The target is a carrier domain-containing protein from Burkholderiales.

Target sequence: MQISERLINVFSAVTQRDVTLDALRDKNLIETLGLNSVDALEVLIRVEGEFGIQIDDEDLSIDLVSSVDTLEQYIRNRLPAATA

Starting nanobody, numbered sequentially along the chain: QVQLVESGGALVQPGGSLRLSCAASGFTISGALIRWYRQAPGKEREWVAGIFTRIDFKKYEDSVKGRFTISRDDARNTVYLQMNSLKPEDTAVYYCAKFEFDEGYYLETYWGQGTQVTVSS

The two are predicted to dock like this:
Amino acid sequence: MQISERLINVFSAVTQRDVTLDALRDKNLIETLGLNSVDALEVLIRVEGEFGIQIDDEDLSIDLVSSVDTLEQYIRNRLPAATA
Amino acid sequence: QVQLVESGGALVQPGGSLRLSCAASGFTISGALIRWYRQAPGKEREWVAGIFTRIDFKKYEDSVKGRFTISRDDARNTVYLQMNSLKPEDTAVYYCAKFEFDEGYYLETYWGQGTQVTVSS
Repeated sequence: MQISERLINVFSAVTQRDVTLDALRDKNLIETLGLNSVDALEVLIRVEGEFGIQIDDEDLSIDLVSSVDTLEQYIRNRLPAATA
Repeated sequence: QVQLVESGGALVQPGGSLRLSCAASGFTISGALIRWYRQAPGKEREWVAGIFTRIDFKKYEDSVKGRFTISRDDARNTVYLQMNSLKPEDTAVYYCAKFEFDEGYYLETYWGQGTQVTVSS
């Protein structure tokens, strides 16, 4: 399963809504999903759980939740190469 | 003033158990992101476990899954790390840390002083 498709599960859990990748493509996630600052942190924490990665302390910021592409690239860089 | 005080570290034999405490003051652990780290001699500090108390979300590093359990006591403003089936490789100074945010941006990490765990026969 693609990283972006797994991210949809995270967004749905945080927003309690059905979310599709097409609705988020090339969009600002904060604005599109109506996330406040606490929601953004929750997204990042759930990403750690979903992908089994550790987000660096200084990267735990709303900027990382700016787009699907930004999150996907961060996750890809943290996953073992054999699973990329 | 944000403060974290770890306690419960001791010398134990392999297979033993310890419960570490992270007593917090200057903030309420409810709604906080708290993580446990450890640092063995000559190694970099590594993440062990974490809890995001807002949603009671718990996560563990692979080598401790099934052996370590993180928990909270809001009334005592304390986070715990229950460590079972301890191995010599778990020997380290254990730290708890609180992540501080401002308007969705990471600001800084507050660290406790650490508590020594030694697993040796």

All structures and binding outcomes described here are computed predictions, not measurements.

## Step 1: F57A

Phe57 in the binder's CDR2 rests against target Ile45 and Gly49. With F57A, the design ranks about the same, and the starting sequence remains the template. Alanine only grazes Ile45, so the ring appears dispensable.

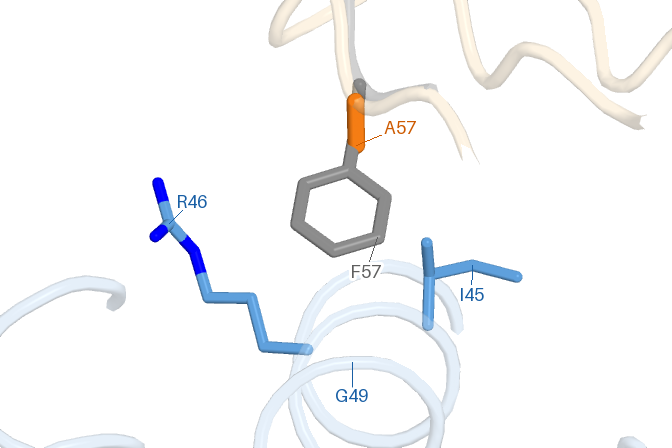
F57A beside target Ile45, Arg46 and Gly49, with the old side chain gray, the new one orange and target residues blue. Dashes in these pictures mark polar contacts in a single prediction; the text follows the consensus of the predictions, so the two can differ.

## Step 2: R35G

Arg35 in CDR1 forms salt bridges with target Glu48 and Asp57. R35G is predicted to impair binding severely and is discarded. The variant cannot be placed reliably, probably because this acidic patch loses its positive partner, although glycine may also loosen the backbone.

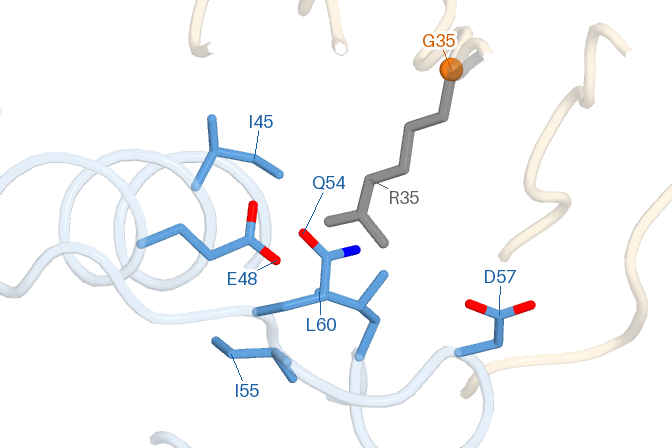
R35G, overlaid on the template's pose, near target Glu48 and Asp57.

## Step 3: F99V

Phe99 in CDR3 contacts target Asp57 and Leu60. F99V ranks better and joins the template. Valine keeps only the Asp57 contact, while binder Arg35 gains a hydrogen bond to the backbone of target Ile55. The smaller side chain may give the arginine room to settle.

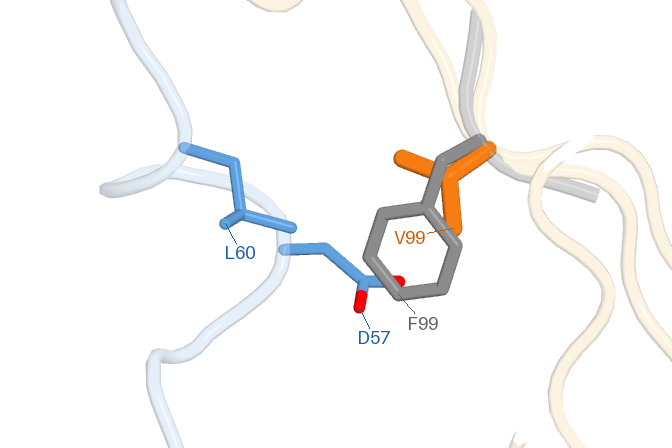
F99V beside target Asp57 and Leu60.

## Step 4: F52V

Phe52 in CDR2 lies across Leu41, Glu42 and Ile45 on a target helix. Predicted affinity is far lower with F52V, so phenylalanine stays. No dependable pose emerges, suggesting that valine, though hydrophobic, is too small to cover this surface.

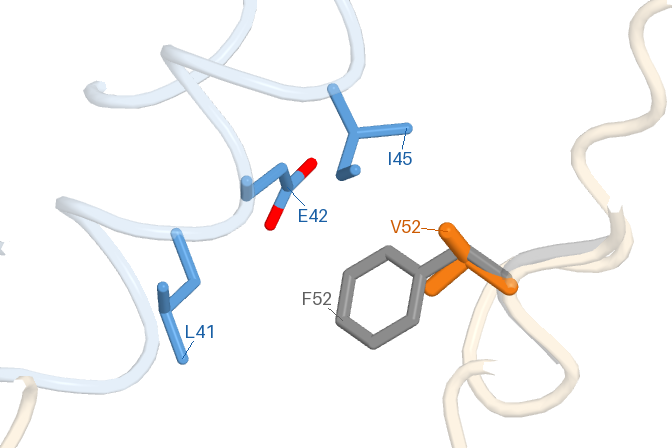
F52V beside target Leu41, Glu42 and Ile45.

## Step 5: L33Y+K59V+G104Q+Y106K

Binder Leu33 touches target Ile45, Lys59 touches target Glu48, and Tyr106 touches target Asp57 and Glu58. Binder Lys59, Gly104 and Tyr106 hydrogen-bond to target Ile53, Ile62 and Ser61, respectively. The combination ranks worse and is dropped. Tyr33 still meets Ile45, but the pose shifts and the other new residues make no lasting contact. The lost hydrogen bonds may contribute, though no single substitution can be blamed.

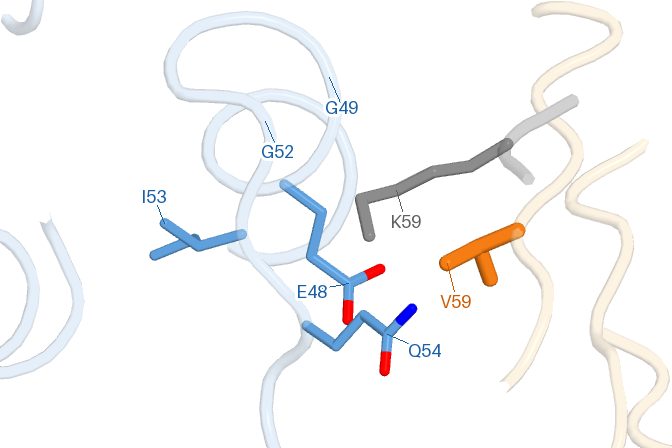
K59V near target Glu48, Gly49 and Ile53.

## Step 6: L33E

Leu33 in CDR1 makes a nonpolar contact with target Ile45. L33E is expected to reduce affinity sharply and is not kept. Its placement is uncertain; a carboxylate is probably costly to bury against isoleucine, especially near target Glu48.

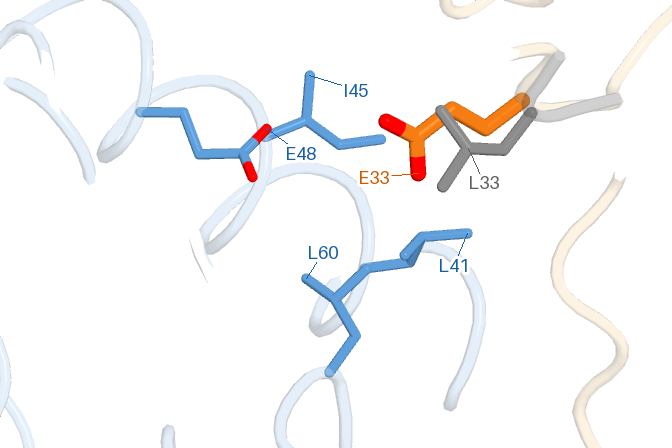
L33E near target Leu41, Ile45, Glu48 and Leu60.

## Step 7: R35V

Binder Arg35 now engages target Glu48, Asp57 and the backbone of target Ile55. R35V ranks worse, leaving the template unchanged. Valine has no stable partner, and the binder shifts, losing contacts between its Trp47 and target Gln54 and between its Val99 and target Asp57. New packing by binder Leu33 and Phe101 apparently cannot make up for the missing charge.

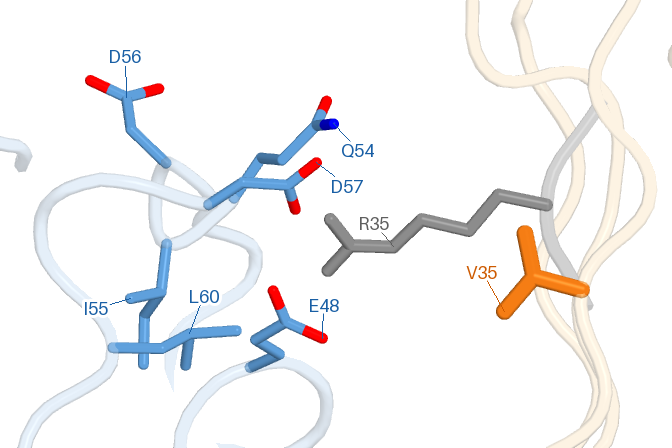
R35V near target Glu48, Ile55 and Asp57.

## Step 8: K59S

Lys59 in CDR2 leans on target Glu48 and hydrogen-bonds to the target backbone at Ile53. K59S leaves predicted affinity essentially unchanged and is not adopted. Serine merely brushes target Glu48 and Gly49, implying that the lysine's interactions add little.

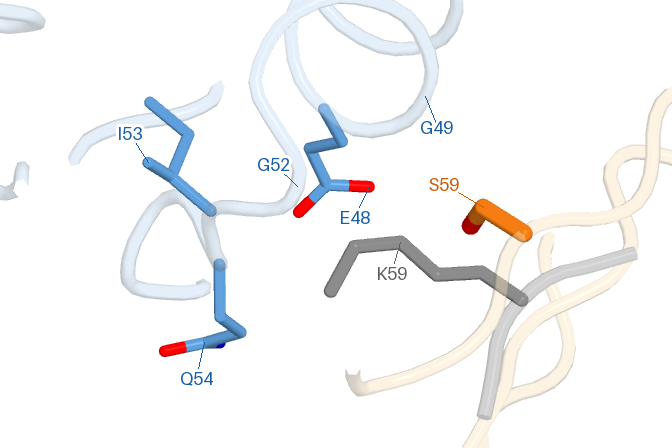
K59S near target Glu48, Gly49 and Ile53.

## Step 9: L33M+R35I+I55K+Y105L

Binder Leu33 meets target Ile45, and Arg35 pairs with the acidic patch. Binder Ile55 touches target Glu42 and Arg46, while Tyr105 contacts target Ile62 and Asp63. Together the substitutions rank far worse and are rejected. No reliable pose is found. Losing Arg35 is a plausible cause, given steps 2 and 7, but the others may contribute.

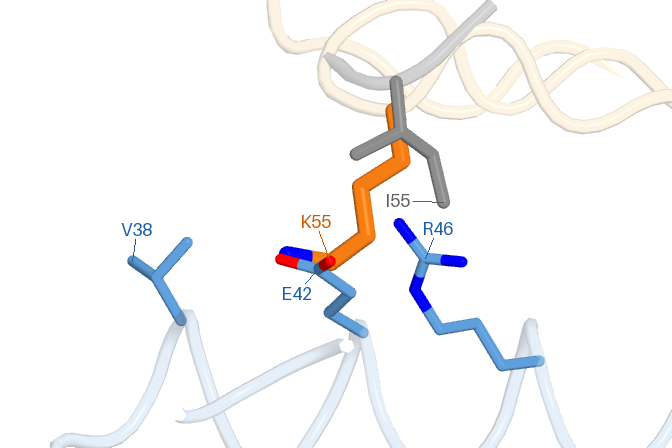
I55K, overlaid on the template's pose, near target Val38, Glu42 and Arg46.

## Step 10: F52A+F57L+F101V+Y106E

Binder Phe52 and Phe57 cover the helix around target Ile45. In CDR3, Phe101 touches target Leu41 and Leu60, and Tyr106 lies against target Asp57 and Glu58. This set is predicted to impair binding greatly, and the template stands. The variant has no convincing placement. Reduced aromatic packing and a new negative charge beside acidic residues are both possible reasons.

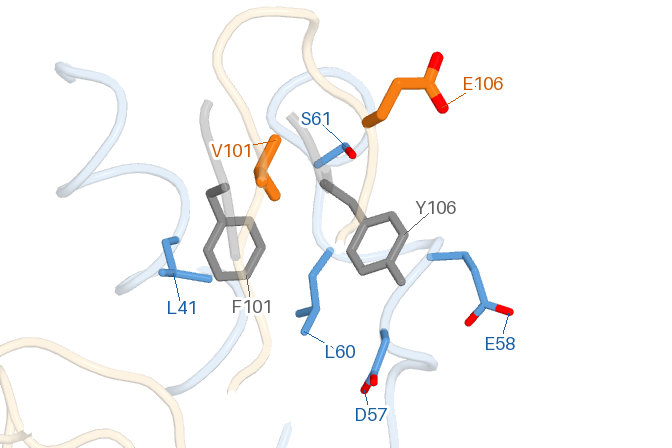
F101V+Y106E, overlaid on the template's pose, near target Leu41, Asp57, Glu58 and Leu60.

## Step 11: R35N+F101D+G104Y+Y105T

Binder Arg35 holds the acidic patch, and Phe101 meets target Leu41 and Leu60. Binder Gly104 bonds backbone to backbone with target Ile62, which Tyr105 also touches. Predicted affinity is much lower, and none of the substitutions is retained. The pose is unresolved, perhaps because charge pairing and hydrophobic packing are disrupted together.

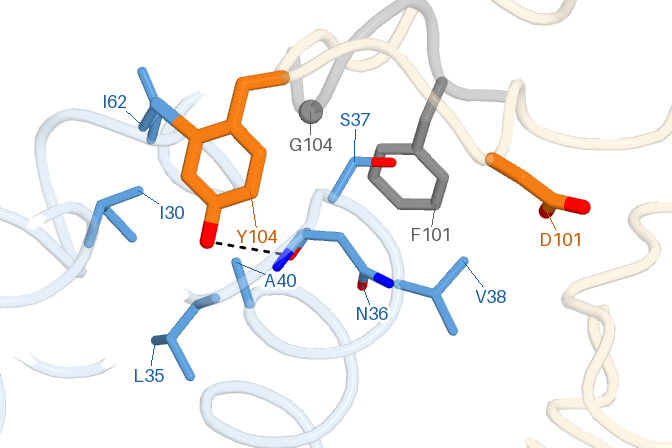
F101D+G104Y near target Ser37, Val38, Ala40 and Ile62.

## Step 12: E103D

Glu103 in CDR3 makes only glancing contact with target Ser37. E103D ranks level with the template, which is retained. Aspartate is just as peripheral and carries the same charge, which likely explains the neutral result.

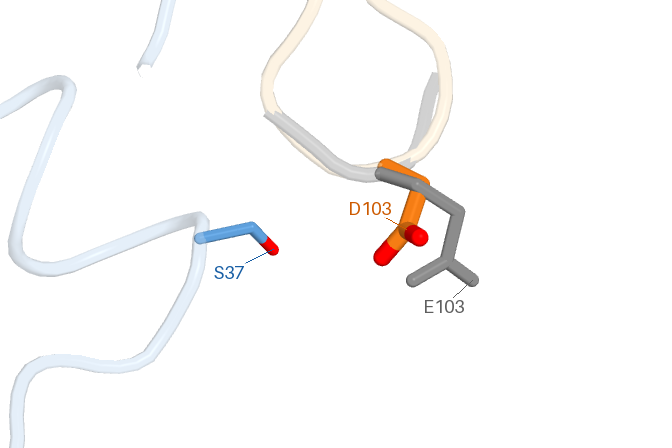
E103D beside target Ser37.

## Step 13: Y105G

Binder Tyr105 sits against target Ile62 and Asp63, hydrogen-bonding to the latter. Y105G is predicted to improve binding and enters the template alongside F99V. The pose shifts, and Gly105 bonds backbone to backbone with Ile62. Binder Phe101 now reaches target Ala40 and Leu44, and binder Leu33 reaches target Leu41, while Arg35 releases target Glu48 and Ile55. A small, flexible residue probably lets CDR3 seat Phe101 more deeply, outweighing those losses.

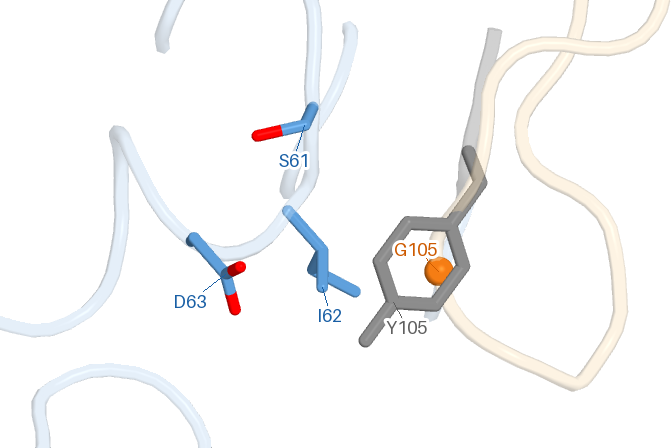
Y105G beside target Ser61, Ile62 and Asp63.

## Step 14: D56N

Asp56 in CDR2 has no persistent contact with the target. D56N is expected to leave affinity about where it is and is not carried forward. Asparagine also stays clear of the target, so the charge here seems unimportant.

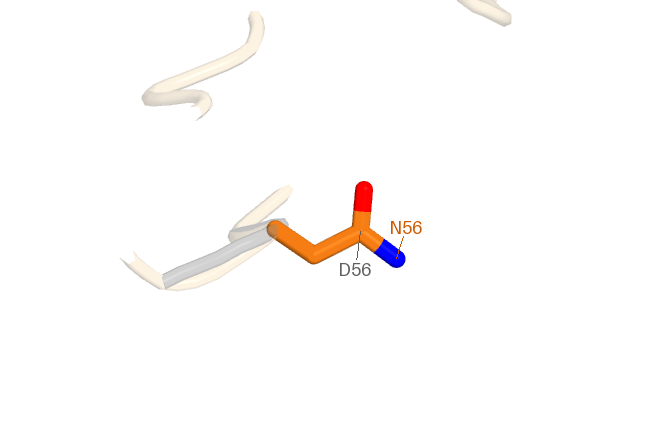
D56N, with no target residue close enough to be drawn.

## Step 15: F52N

Binder Phe52 still covers target Leu41, Glu42 and Ile45. With F52N the design ranks far worse, and the substitution is discarded. As with valine, no trustworthy pose results, consistent with a need for a large nonpolar face against this helix.

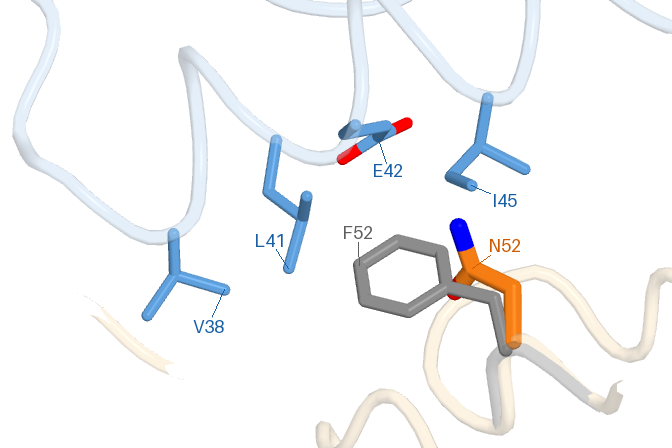
F52N, overlaid on the template's pose, near target Val38, Leu41, Glu42 and Ile45.

## Step 16: F101G

Binder Phe101 is nestled among target Ala40, Leu41, Leu44, Leu60, Ser61 and Ile62. F101G is expected to reduce affinity greatly, so the template is kept. Glycine only skims target Ser37 and Leu41. Binder Arg35 regains target Glu48, and binder Leu107 meets target Leu41 and Ser61, but these gains apparently cannot offset the vacated hydrophobic pocket.

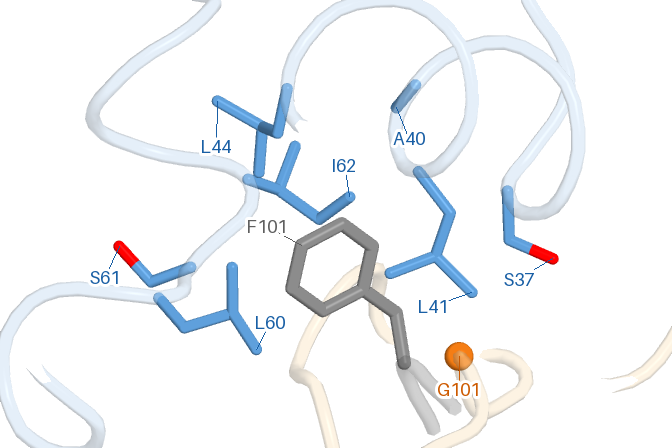
F101G among target Ala40, Leu41, Leu44, Leu60 and Ile62.

## Step 17: G31N+I34L+D56N+F57A

Binder Gly31 lightly touches target Val38, binder Ile34 and Asp56 lack stable target contacts, and Phe57 rests on target Ile45 and Gly49. Predicted affinity is higher for this combination, which becomes the template. Asn31 and Ala57 only graze the target, and Leu34 and Asn56 do not engage it. Binder Phe52 gains target Val38, while binder Trp47 leaves target Gln54. These contacts do not clearly explain the gain. D56N and F57A were each neutral alone, and no individual substitution can be credited.

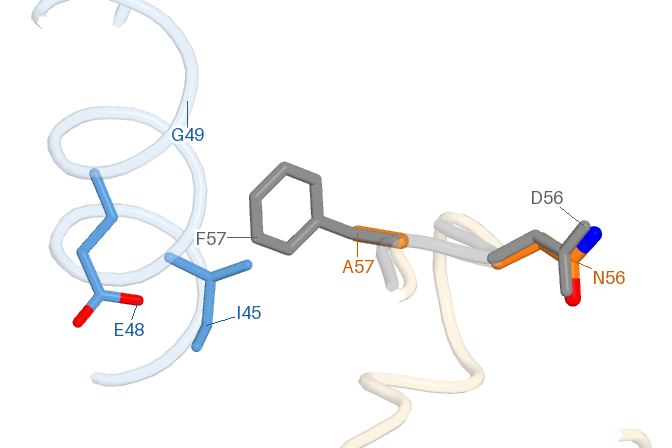
D56N+F57A with target Ile45, Glu48 and Gly49.

## Resulting design and target preferences

The best design carries G31N+I34L+D56N+F57A+F99V+Y105G. It ranks far better than the starting nanobody, and its interface is predicted with moderate confidence.

Final sequence: QVQLVESGGALVQPGGSLRLSCAASGFTISNALLRWYRQAPGKEREWVAGIFTRINAKKYEDSVKGRFTISRDDARNTVYLQMNSLKPEDTAVYYCAKVEFDEGGYLETYWGQGTQVTVSS

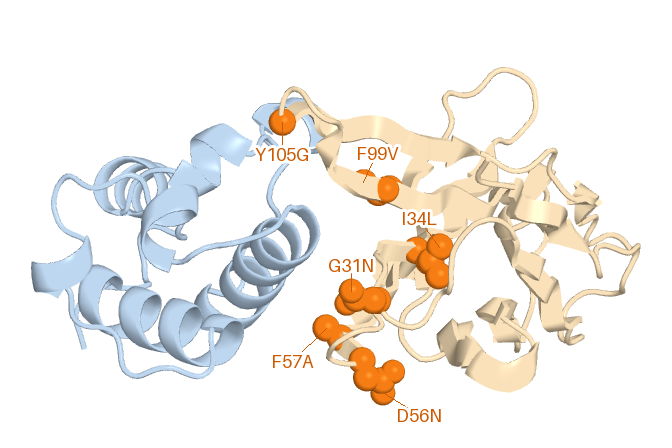
The final complex, with the target pale blue, the binder pale orange and side chains that differ from the start as orange spheres.

The predictions favor a binder built around large aromatic side chains: Phe52 on the target helix bearing Leu41 and Ile45, and Phe101 in the pocket lined by target Leu41, Leu44, Leu60 and Ile62. They also favor a long, positive residue at binder position 35, paired with target Asp57, and a nonpolar one at position 33. Binder Arg54 pairs with target Asp39 and Glu42, although its contribution is untested.

In CDR3, valine at 99 and glycine at 105 are preferred to the original aromatics, while binder positions 56, 57, 59 and 103 tolerate the single substitutions tried. The changes to avoid, according to the predictions, are shrinking Phe52 or Phe101, removing the charge of Arg35, and placing an acidic side chain at position 33.